A nanobody against a putative adenylate kinase, variant by variant

The target was a putative adenylate kinase from Thermoprotei archaeon, and the binder was a nanobody.

Target sequence: MSSKNSKVNRIIITGTPGVGKTSVSKKVASILNAKYVNLAEFVKSNKLFLEYDNELNSYIIDEEKTRKTLRRLLREYSRVVVDTHILTVFDPNAVDLAIVLRLNPKILLKRLKERNYSLSKIKVNIQAEMLGVCLSEAVEIFGLDKVAEVDTTARNLEEVVREVLNAIDHPNKYRPGKVDWSQLIYDDELMKYLV
Starting nanobody sequence: QVQLVESGGGLVQPGGSLRLSCAASRSLIRVLIYGWYRQAPGKERESVASHFVLSSPEYADSVKGRFTISRDNAKNTVYLQMNSLKPEDTAVYYCTTWDLSFEQTSWGQGTQVTVSS

The predicted pose of the binder on its target:
């Protein structure tokens, strides 16, 4: 018995803030006729936080309550796409595939500047993408066999969505380790956010 | 949230050295800023050292050249090496981390450093 015809139904789309997770996730969910979930809105609307920090405009997430509620959600629908960069709230056994979107940090920088992020916030997101933090965390939590890596550089939305759909159908073609930004550490514009 | 536990504080004579450790309950892989703050009795808490992981560390002027921040990802530990200690370094020292997942600073409970002859 060389294969179970397992279906990829519980999907996370993740990546550094600013890489385009939300537009990709919405389109992928629409094409798959899947339930779309934005985790930040899910936490807010279901009151899955211990407190709200007005200074940071953020939540202290109740991880245990969130994990329990997500487990129930993931069982309720036949197919789910969760859009998030927060992965610690998932039961690894309840997720079939985590798709990590990668983006060239020079392009990411332009997008973060358009969002009017503070210097500190731009620095952390650029360094996160340079180090592959979202990819490393996904592999740590879900294991190599449940993680796919998709480079979005120089691709429009339709092209990225096609790559993500192909990763769902053929995850072995998208194994982690193919994207490396280490050469960009010497880029003059990025240097402002690395030193 | 990451749980942080500081250790390595204590009583030391002026001119002495201490190394503070900060054990994290989770992998530091997603921690993008780590640092140390201190608070002396009756004073406001102040930043001592901070480090954006791909940048050079930054230090308060009062500790530059004497203190060194570092981390060991294999041990999930952040360090503060404190040399040439002075009585004005007496404070409770707090470890901090900031990770991408929560976009919030986590704080330890603190360790006392007392510099006295």
């Amino acid at each position: 018995m060389s294969s179970k015809n397992s279906k990829v139904n519980r999907i996370i789309i993740t990546g550094t803030p600013g890489v385009g997770k939300t537009s990709v996730s919405k389109k992928v969910a629409s094409i798959l006729n899947a339930k779309y979930v934005n985790l930040a809105e899910f936490v807010k609307s279901n009151k899955l936080f211990l407190e709200y920090d007005n200074e940071l405009n953020s939540y202290i997430i109740d991880e245990e309550k969130t994990r329990k509620t997500l487990r129930r959600l993931l069982r309720e629908y036949s197919r789910v796409v969760v859009d998030t960069h927060i992965l610690t709230v998932f039961d690894p056994n309840a997720v079939d595939l985590a798709i990590v979107l990668r983006l060239n940090p020079k392009i990411l920088l332009k997008r973060l500047k358009e969002r009017n992020y503070s210097l500190s916030k731009i620095k952390v997101n650029i360094q996160a993408e340079m180090l592959g933090v979202c990819l490393s965390e996904a592999v740590e939590i879900f294991g190599l066999d449940k993680v796919a890596e998709v480079d979005t550089t120089a691709r429009n939305l339709e092209e990225v969505v096609r790559e993500v759909l192909n990763a769902i159908d053929h995850p072995n073609k998208y194994r982690p380790g193919k994207v490396d930004w280490s050469q960009l550490i010497y880029d003059d514009e990025l240097m402002k956010y690395l030193v | 949230q990451v749980q942080l536990v500081e250790s390595g504080g204590g009583l030391v004579q002026p001119g002495g050295s201490l190394r503070l450790s900060c054990a994290a309950s989770r992998s530091l892989i997603r921690v993008l800023i780590y640092g140390w703050y201190r608070q002396a009795p009756g004073k406001e808490r102040e930043s001592v050292a901070s480090h954006f992981v791909l940048s050079s560390p930054e230090y308060a002027d009062s500790v530059k050249g004497r203190f060194t921040i570092s981390r060991d990802n294999a041990k999930n530990t952040v360090y503060l090496q404190m040399n040439s200690l002075k009585p004005e370094d007496t404070a409770v020292y707090y470890c901090t981390t900031w990770d991408l997942s929560f976009e919030q600073t986590s704080w330890g409970q603190g360790t006392q450093v007392t510099v006295s002859s």

Every structure and every verdict on binding in this talk came from computation, not from the bench. Residues are numbered sequentially along each chain as shown.

1. The first variant was R to S at position 30, in CDR1. In the starting design, the binder's R30 packed against T88 of the target and formed a salt bridge with E137. The R30S variant was predicted to bind the target far better, so S30 was carried forward. In the new model S30 hydrogen-bonded to E137, and nearby I29 now packed on E137 too. A full charge was evidently not essential here, but the contacts don't really explain so large a gain.

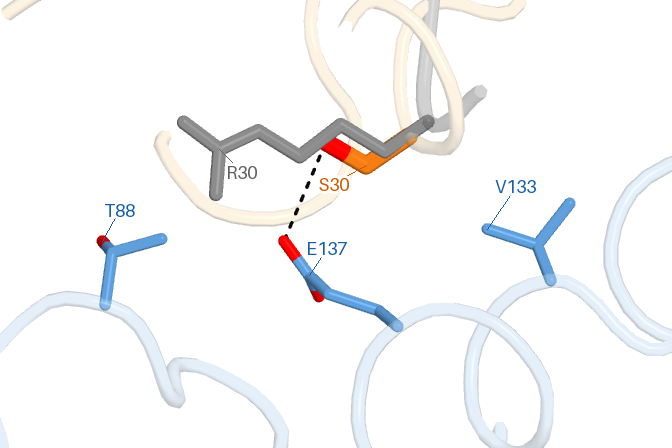
Close-up of R30S, with the old side chain in gray, the new one in orange and target residues T88, V133 and E137 in blue. Dashes in these pictures mark polar contacts in a single prediction; the description keeps to bonds found in a majority of the models.

2. Next came L to K at position 54, in CDR2. L54 packed on the target's Q127, L131 and L194, and its backbone hydrogen-bonded to Q127. Predicted binding after L54K was far weaker, and the running best kept its leucine. The model could not place K54 with any confidence, so there were no new contacts to read. The likely problem was a charged side chain put where a greasy one had sat against L131 and L194.

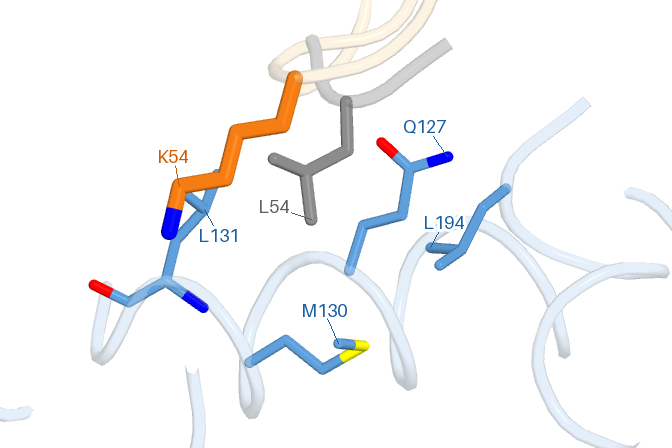
Close-up of L54K, laid onto the earlier design's pose, with target residues Q127, M130, L131 and L194.

3. The third variant was F to L at position 52, also in CDR2. F52 lay across K123, V124 and Q127 of the target. Judged against the running best, the F52L variant's modelled hold on the target was firmer, and L52 was carried forward. Leucine kept all three contacts, and the binder's I33 now packed on V124 as well. A smaller, non-aromatic side chain may simply have suited this patch better, though the contacts changed too little to settle it.

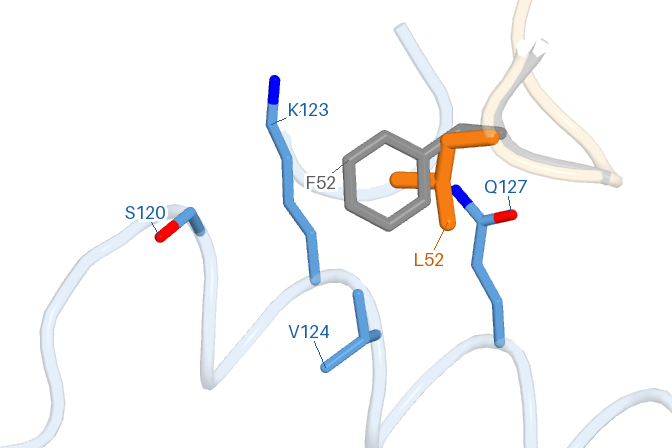
Close-up of F52L, with target residues S120, K123, V124 and Q127.

4. Then position 30 again, this time S to R, which put the original arginine back beside the new L52. In the running best, S30 made only slight contact with V133 and E137 of the target. We tried S30R, and binding to the target dropped, per the model, so S30 stayed. R30 packed on E137 and regained its salt bridge there, while I29 lost its packing on E137 and F102 its packing on I86. The restored charge pair perhaps didn't repay those losses.

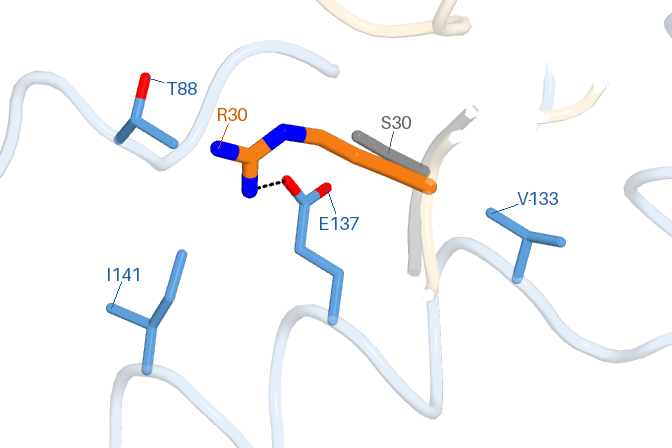
Close-up of S30R, with target residues T88, V133, E137 and I141.

5. Back to position 54, with L to R. The leucine still packed on Q127, L131 and L194 of the target, with its backbone bonded to Q127. The L54R variant was predicted to bind the target worse, and it was dropped. R54 kept the backbone bond and the packing on Q127 and L131, but lost L194. As with lysine, a positive charge seems a poor match for the greasy part of this site.

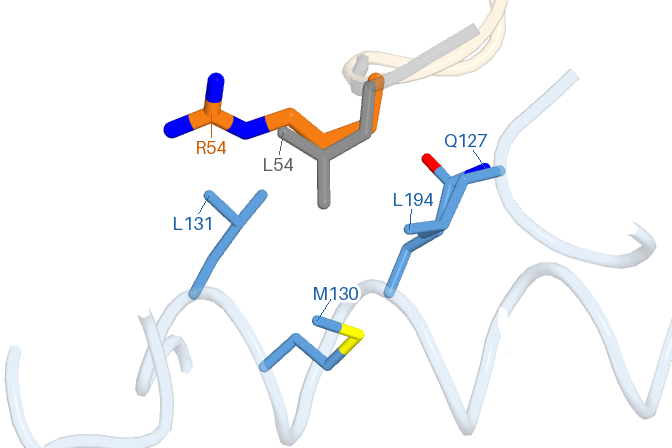
Close-up of L54R, with target residues Q127, M130, L131 and L194.

6. The same leucine was then changed to asparagine, which is polar but uncharged. The contacts at stake were the same: Q127, L131 and L194 of the target. Predicted binding after L54N was far weaker, and L54 stayed in the running best. N54 held on to Q127 and L131, and its backbone bond survived, but the contact with L194 was gone. Asparagine is shorter as well as more polar, and either could have cost it.

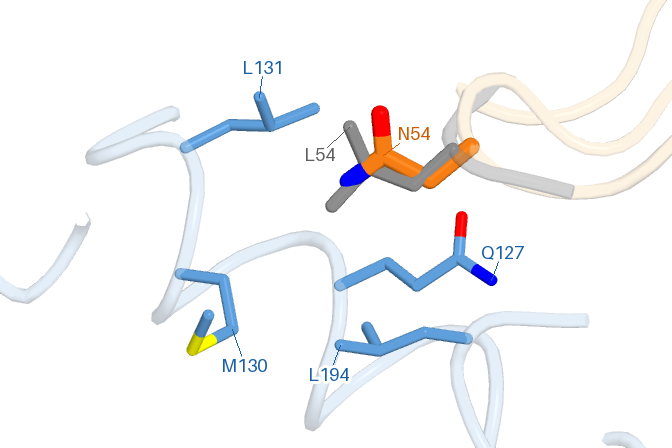
Close-up of L54N, with target residues Q127, M130, L131 and L194.

7. This variant carried two mutations, S to K at position 30 and L to I at position 54. S30 was making little contact with the target, while L54 packed on Q127, L131 and L194. Judged against the running best, the double variant's predicted hold on the target was firmer, and both mutations were carried forward. K30 formed a salt bridge with E137, packed on C134 and hydrogen-bonded to the backbone of H85. I54 kept leucine's contacts and added M130. Lysine's opposite charge to E137 probably helped, but the two mutations came together, so this result alone can't divide the credit.

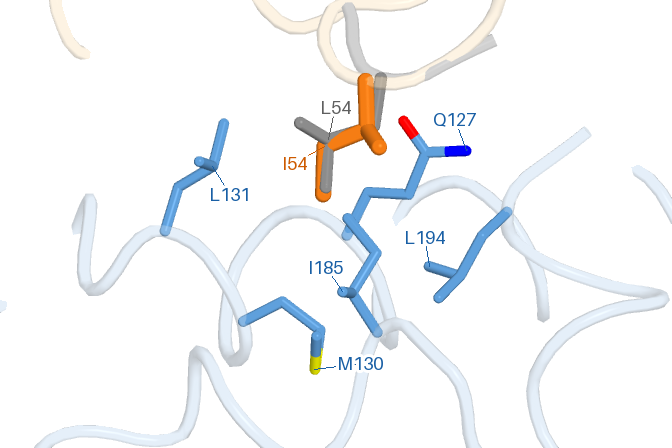
Close-up of L54I, with target residues Q127, M130, L131, I185 and L194.

8. The next variant took position 54 from I back to L, leaving K30 in place. I54 packed on Q127, M130, L131 and L194 of the target, with its backbone bonded to Q127. We tried I54L, and binding to the target held roughly steady, per the model; the running best kept isoleucine. Leucine lost only the contact with M130. The two side chains are equally greasy and alike in size, which fits the near tie. It also suggests that K30 accounted for most of the previous gain.

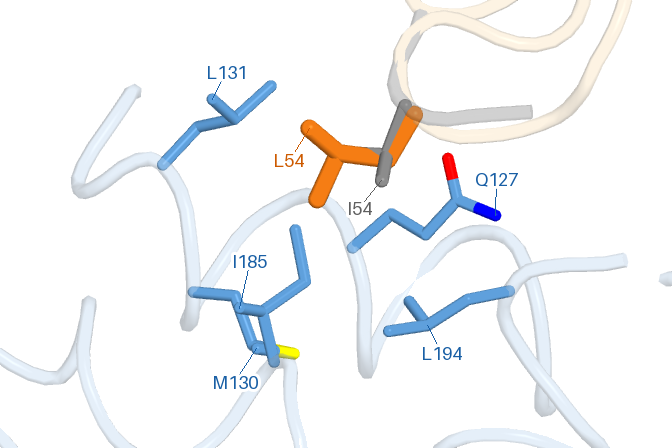
Close-up of I54L, with target residues Q127, M130, L131, I185 and L194.

9. Position 54 went next from I to Q. The isoleucine's packing on Q127, M130, L131 and L194 was again what stood to change. The I54Q variant was predicted to bind the target worse, and it was not kept. Q54 still packed on Q127 and L131 and kept the backbone bond, but it lost both M130 and L194. A polar side chain probably gains little from such greasy neighbors.

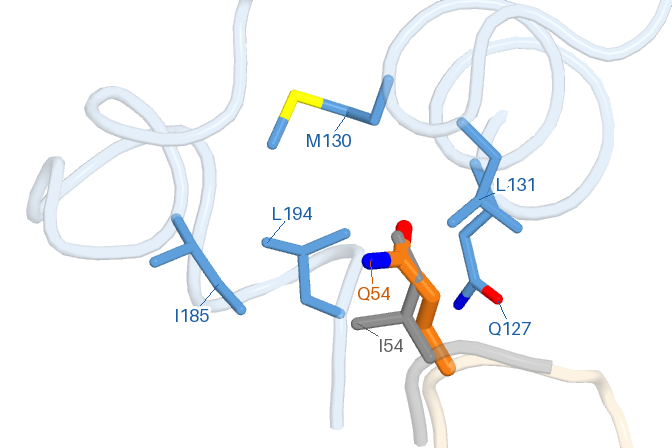
Close-up of I54Q, with target residues Q127, M130, L131, I185 and L194.

10. Then I to M at the same position, swapping one greasy side chain for a longer, unbranched one. Predicted binding after I54M was about the same, so I54 stayed. Methionine reproduced every contact isoleucine had made with the target: Q127, M130, L131 and L194, plus the backbone bond to Q127. The site seems to care more about greasiness than about the exact shape of the side chain.

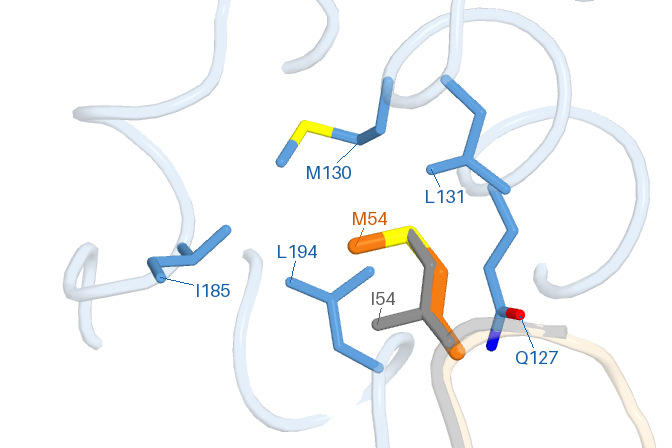
Close-up of I54M, with target residues Q127, M130, L131, I185 and L194.

11. Over in CDR1, the variant was I to V at position 29. I29 packed on V133, S136, E137 and E140 of the target. Judged against the running best, the I29V variant's modelled hold was neither clearly firmer nor clearly looser, and I29 was retained. V29 lost V133 but kept the other three, while the binder's Q1 gained a hydrogen bond to the backbone of I61. Valine is only slightly smaller and just as greasy, so a small effect is no surprise.

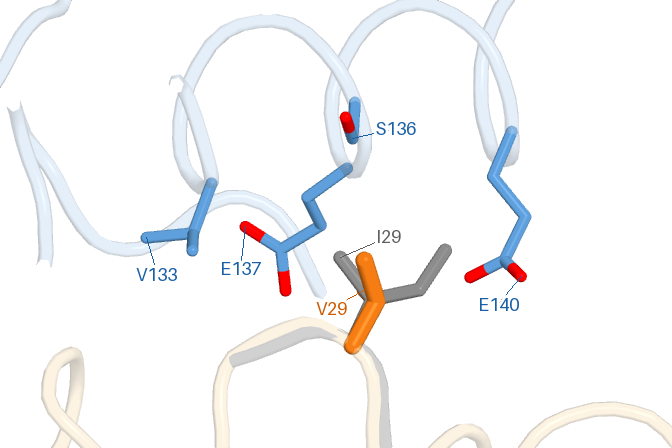
Close-up of I29V, with target residues V133, S136, E137 and E140.

12. Another pair followed in CDR2: I to E at position 54 and S to Y at position 55. I54 had its usual greasy contacts, and S55 hydrogen-bonded to Q127 and to the backbone of L194 and V195. We tried the pair, and binding to the target dropped sharply, per the model; neither mutation was kept. No trustworthy placement came out for either new side chain. A negative charge at 54 would fit the earlier trouble with polar residues there, but the bulky tyrosine could be equally to blame.

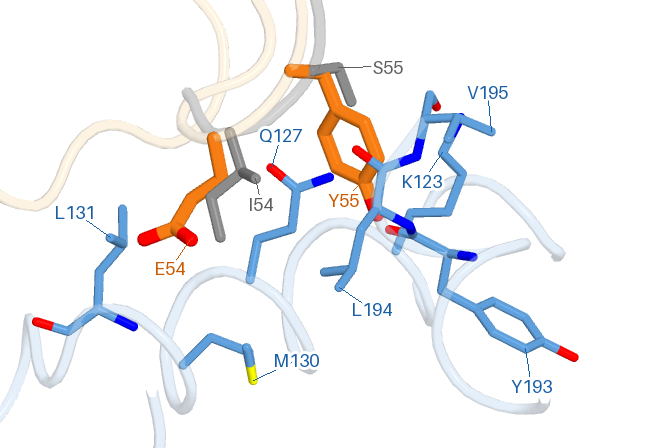
Close-up of I54E and S55Y, laid onto the earlier design's pose, with target residues K123, Q127, M130, L131, Y193, L194 and V195.

13. S to Y at position 55 came up again, now with F to L at position 102 in CDR3. S55 had the same hydrogen bonds as before, and F102 packed on I61, E63 and I86 of the target. The double variant was predicted to bind the target far worse, and the running best stood unchanged. Again the model gave no reliable position for either side chain. Tyrosine may be too large to replace serine's small, well-bonded side chain, but losing the aromatic ring at 102 could also have hurt.

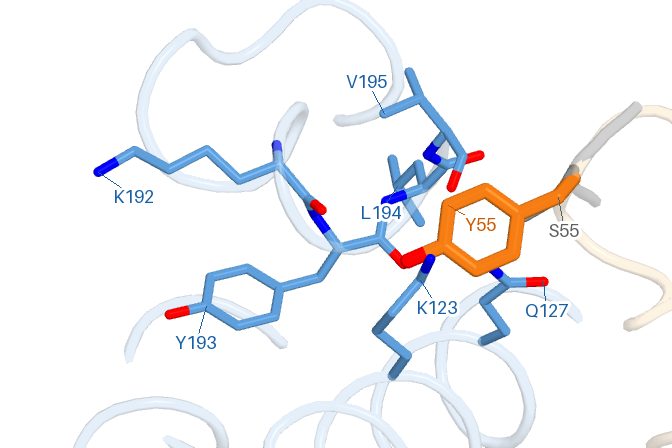
Close-up of S55Y, laid onto the earlier design's pose, with target residues K123, Q127, K192, Y193, L194 and V195.

14. Next in CDR3 was S to R at position 101. S101 packed on I86 of the target, and its backbone hydrogen-bonded to H85. Predicted binding after S101R was far weaker, so the serine stayed. R101 still packed on I86 and formed a salt bridge with E137, but the backbone bond to H85 disappeared and F102 no longer packed on E63. K30 already paired with E137, so a second positive charge there probably added little.

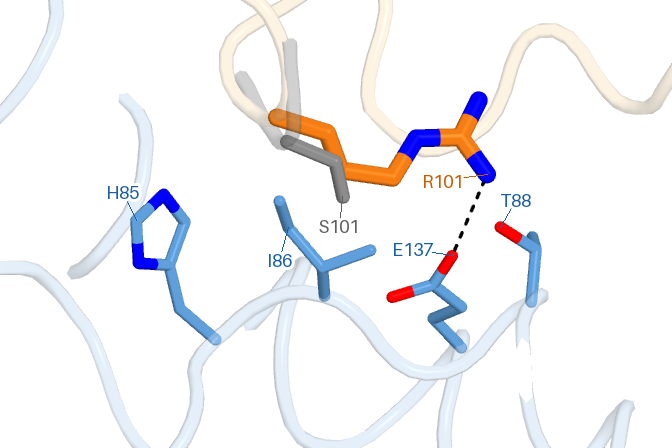
Close-up of S101R, with target residues H85, I86, T88 and E137.

15. The last variant was E to I at position 103, also in CDR3. E103 formed a salt bridge with K121 of the target. Judged against the running best, the E103I variant's predicted hold was far looser, and E103 was kept. The model had no dependable placement for I103. Isoleucine carries no charge, so it could not have replaced the salt bridge, which is the likeliest reason for the loss.

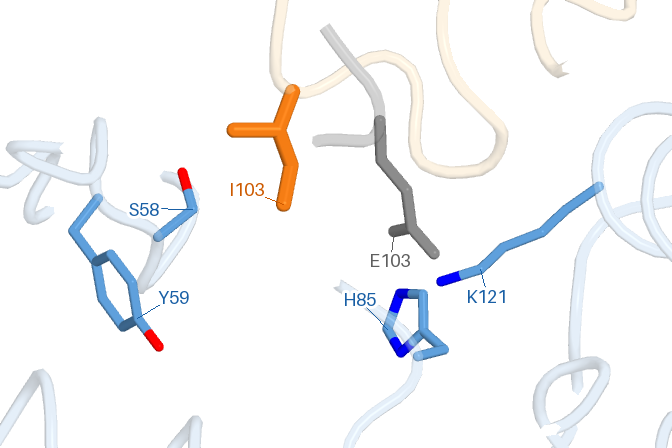
Close-up of E103I, laid onto the earlier design's pose, with target residues S58, Y59, H85 and K121.

The overall best was therefore the variant from trial 7, which differed from the start by R30K, F52L and L54I and was predicted to bind far better than it.

Final nanobody sequence: QVQLVESGGGLVQPGGSLRLSCAASRSLIKVLIYGWYRQAPGKERESVASHLVISSPEYADSVKGRFTISRDNAKNTVYLQMNSLKPEDTAVYYCTTWDLSFEQTSWGQGTQVTVSS

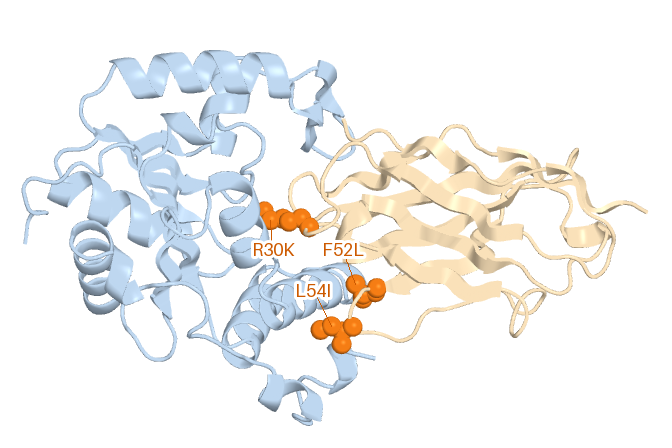
The whole final complex, with the target in pale blue, the binder in pale orange and the side chains that differ from the start as orange spheres.

So what does this target want from a binder? The predictions favor a greasy side chain at position 54, against M130, L131 and L194. Leucine, isoleucine and methionine did about equally well there, while lysine, arginine, asparagine and glutamine all lost ground. At position 30, lysine looks like the best choice facing E137, and serine was also better than arginine; why lysine should beat arginine, the contacts don't say. Position 52 favored leucine over phenylalanine against K123 and V124, and position 29 accepted either isoleucine or valine. In CDR3, keep an acid at 103 for K121 and a small residue at 101, and avoid adding a second positive charge near E137. Serine at 55 looks worth keeping for its hydrogen bonds, and phenylalanine at 102 for its packing, but both were tested only in pairs, so hold those two lessons loosely.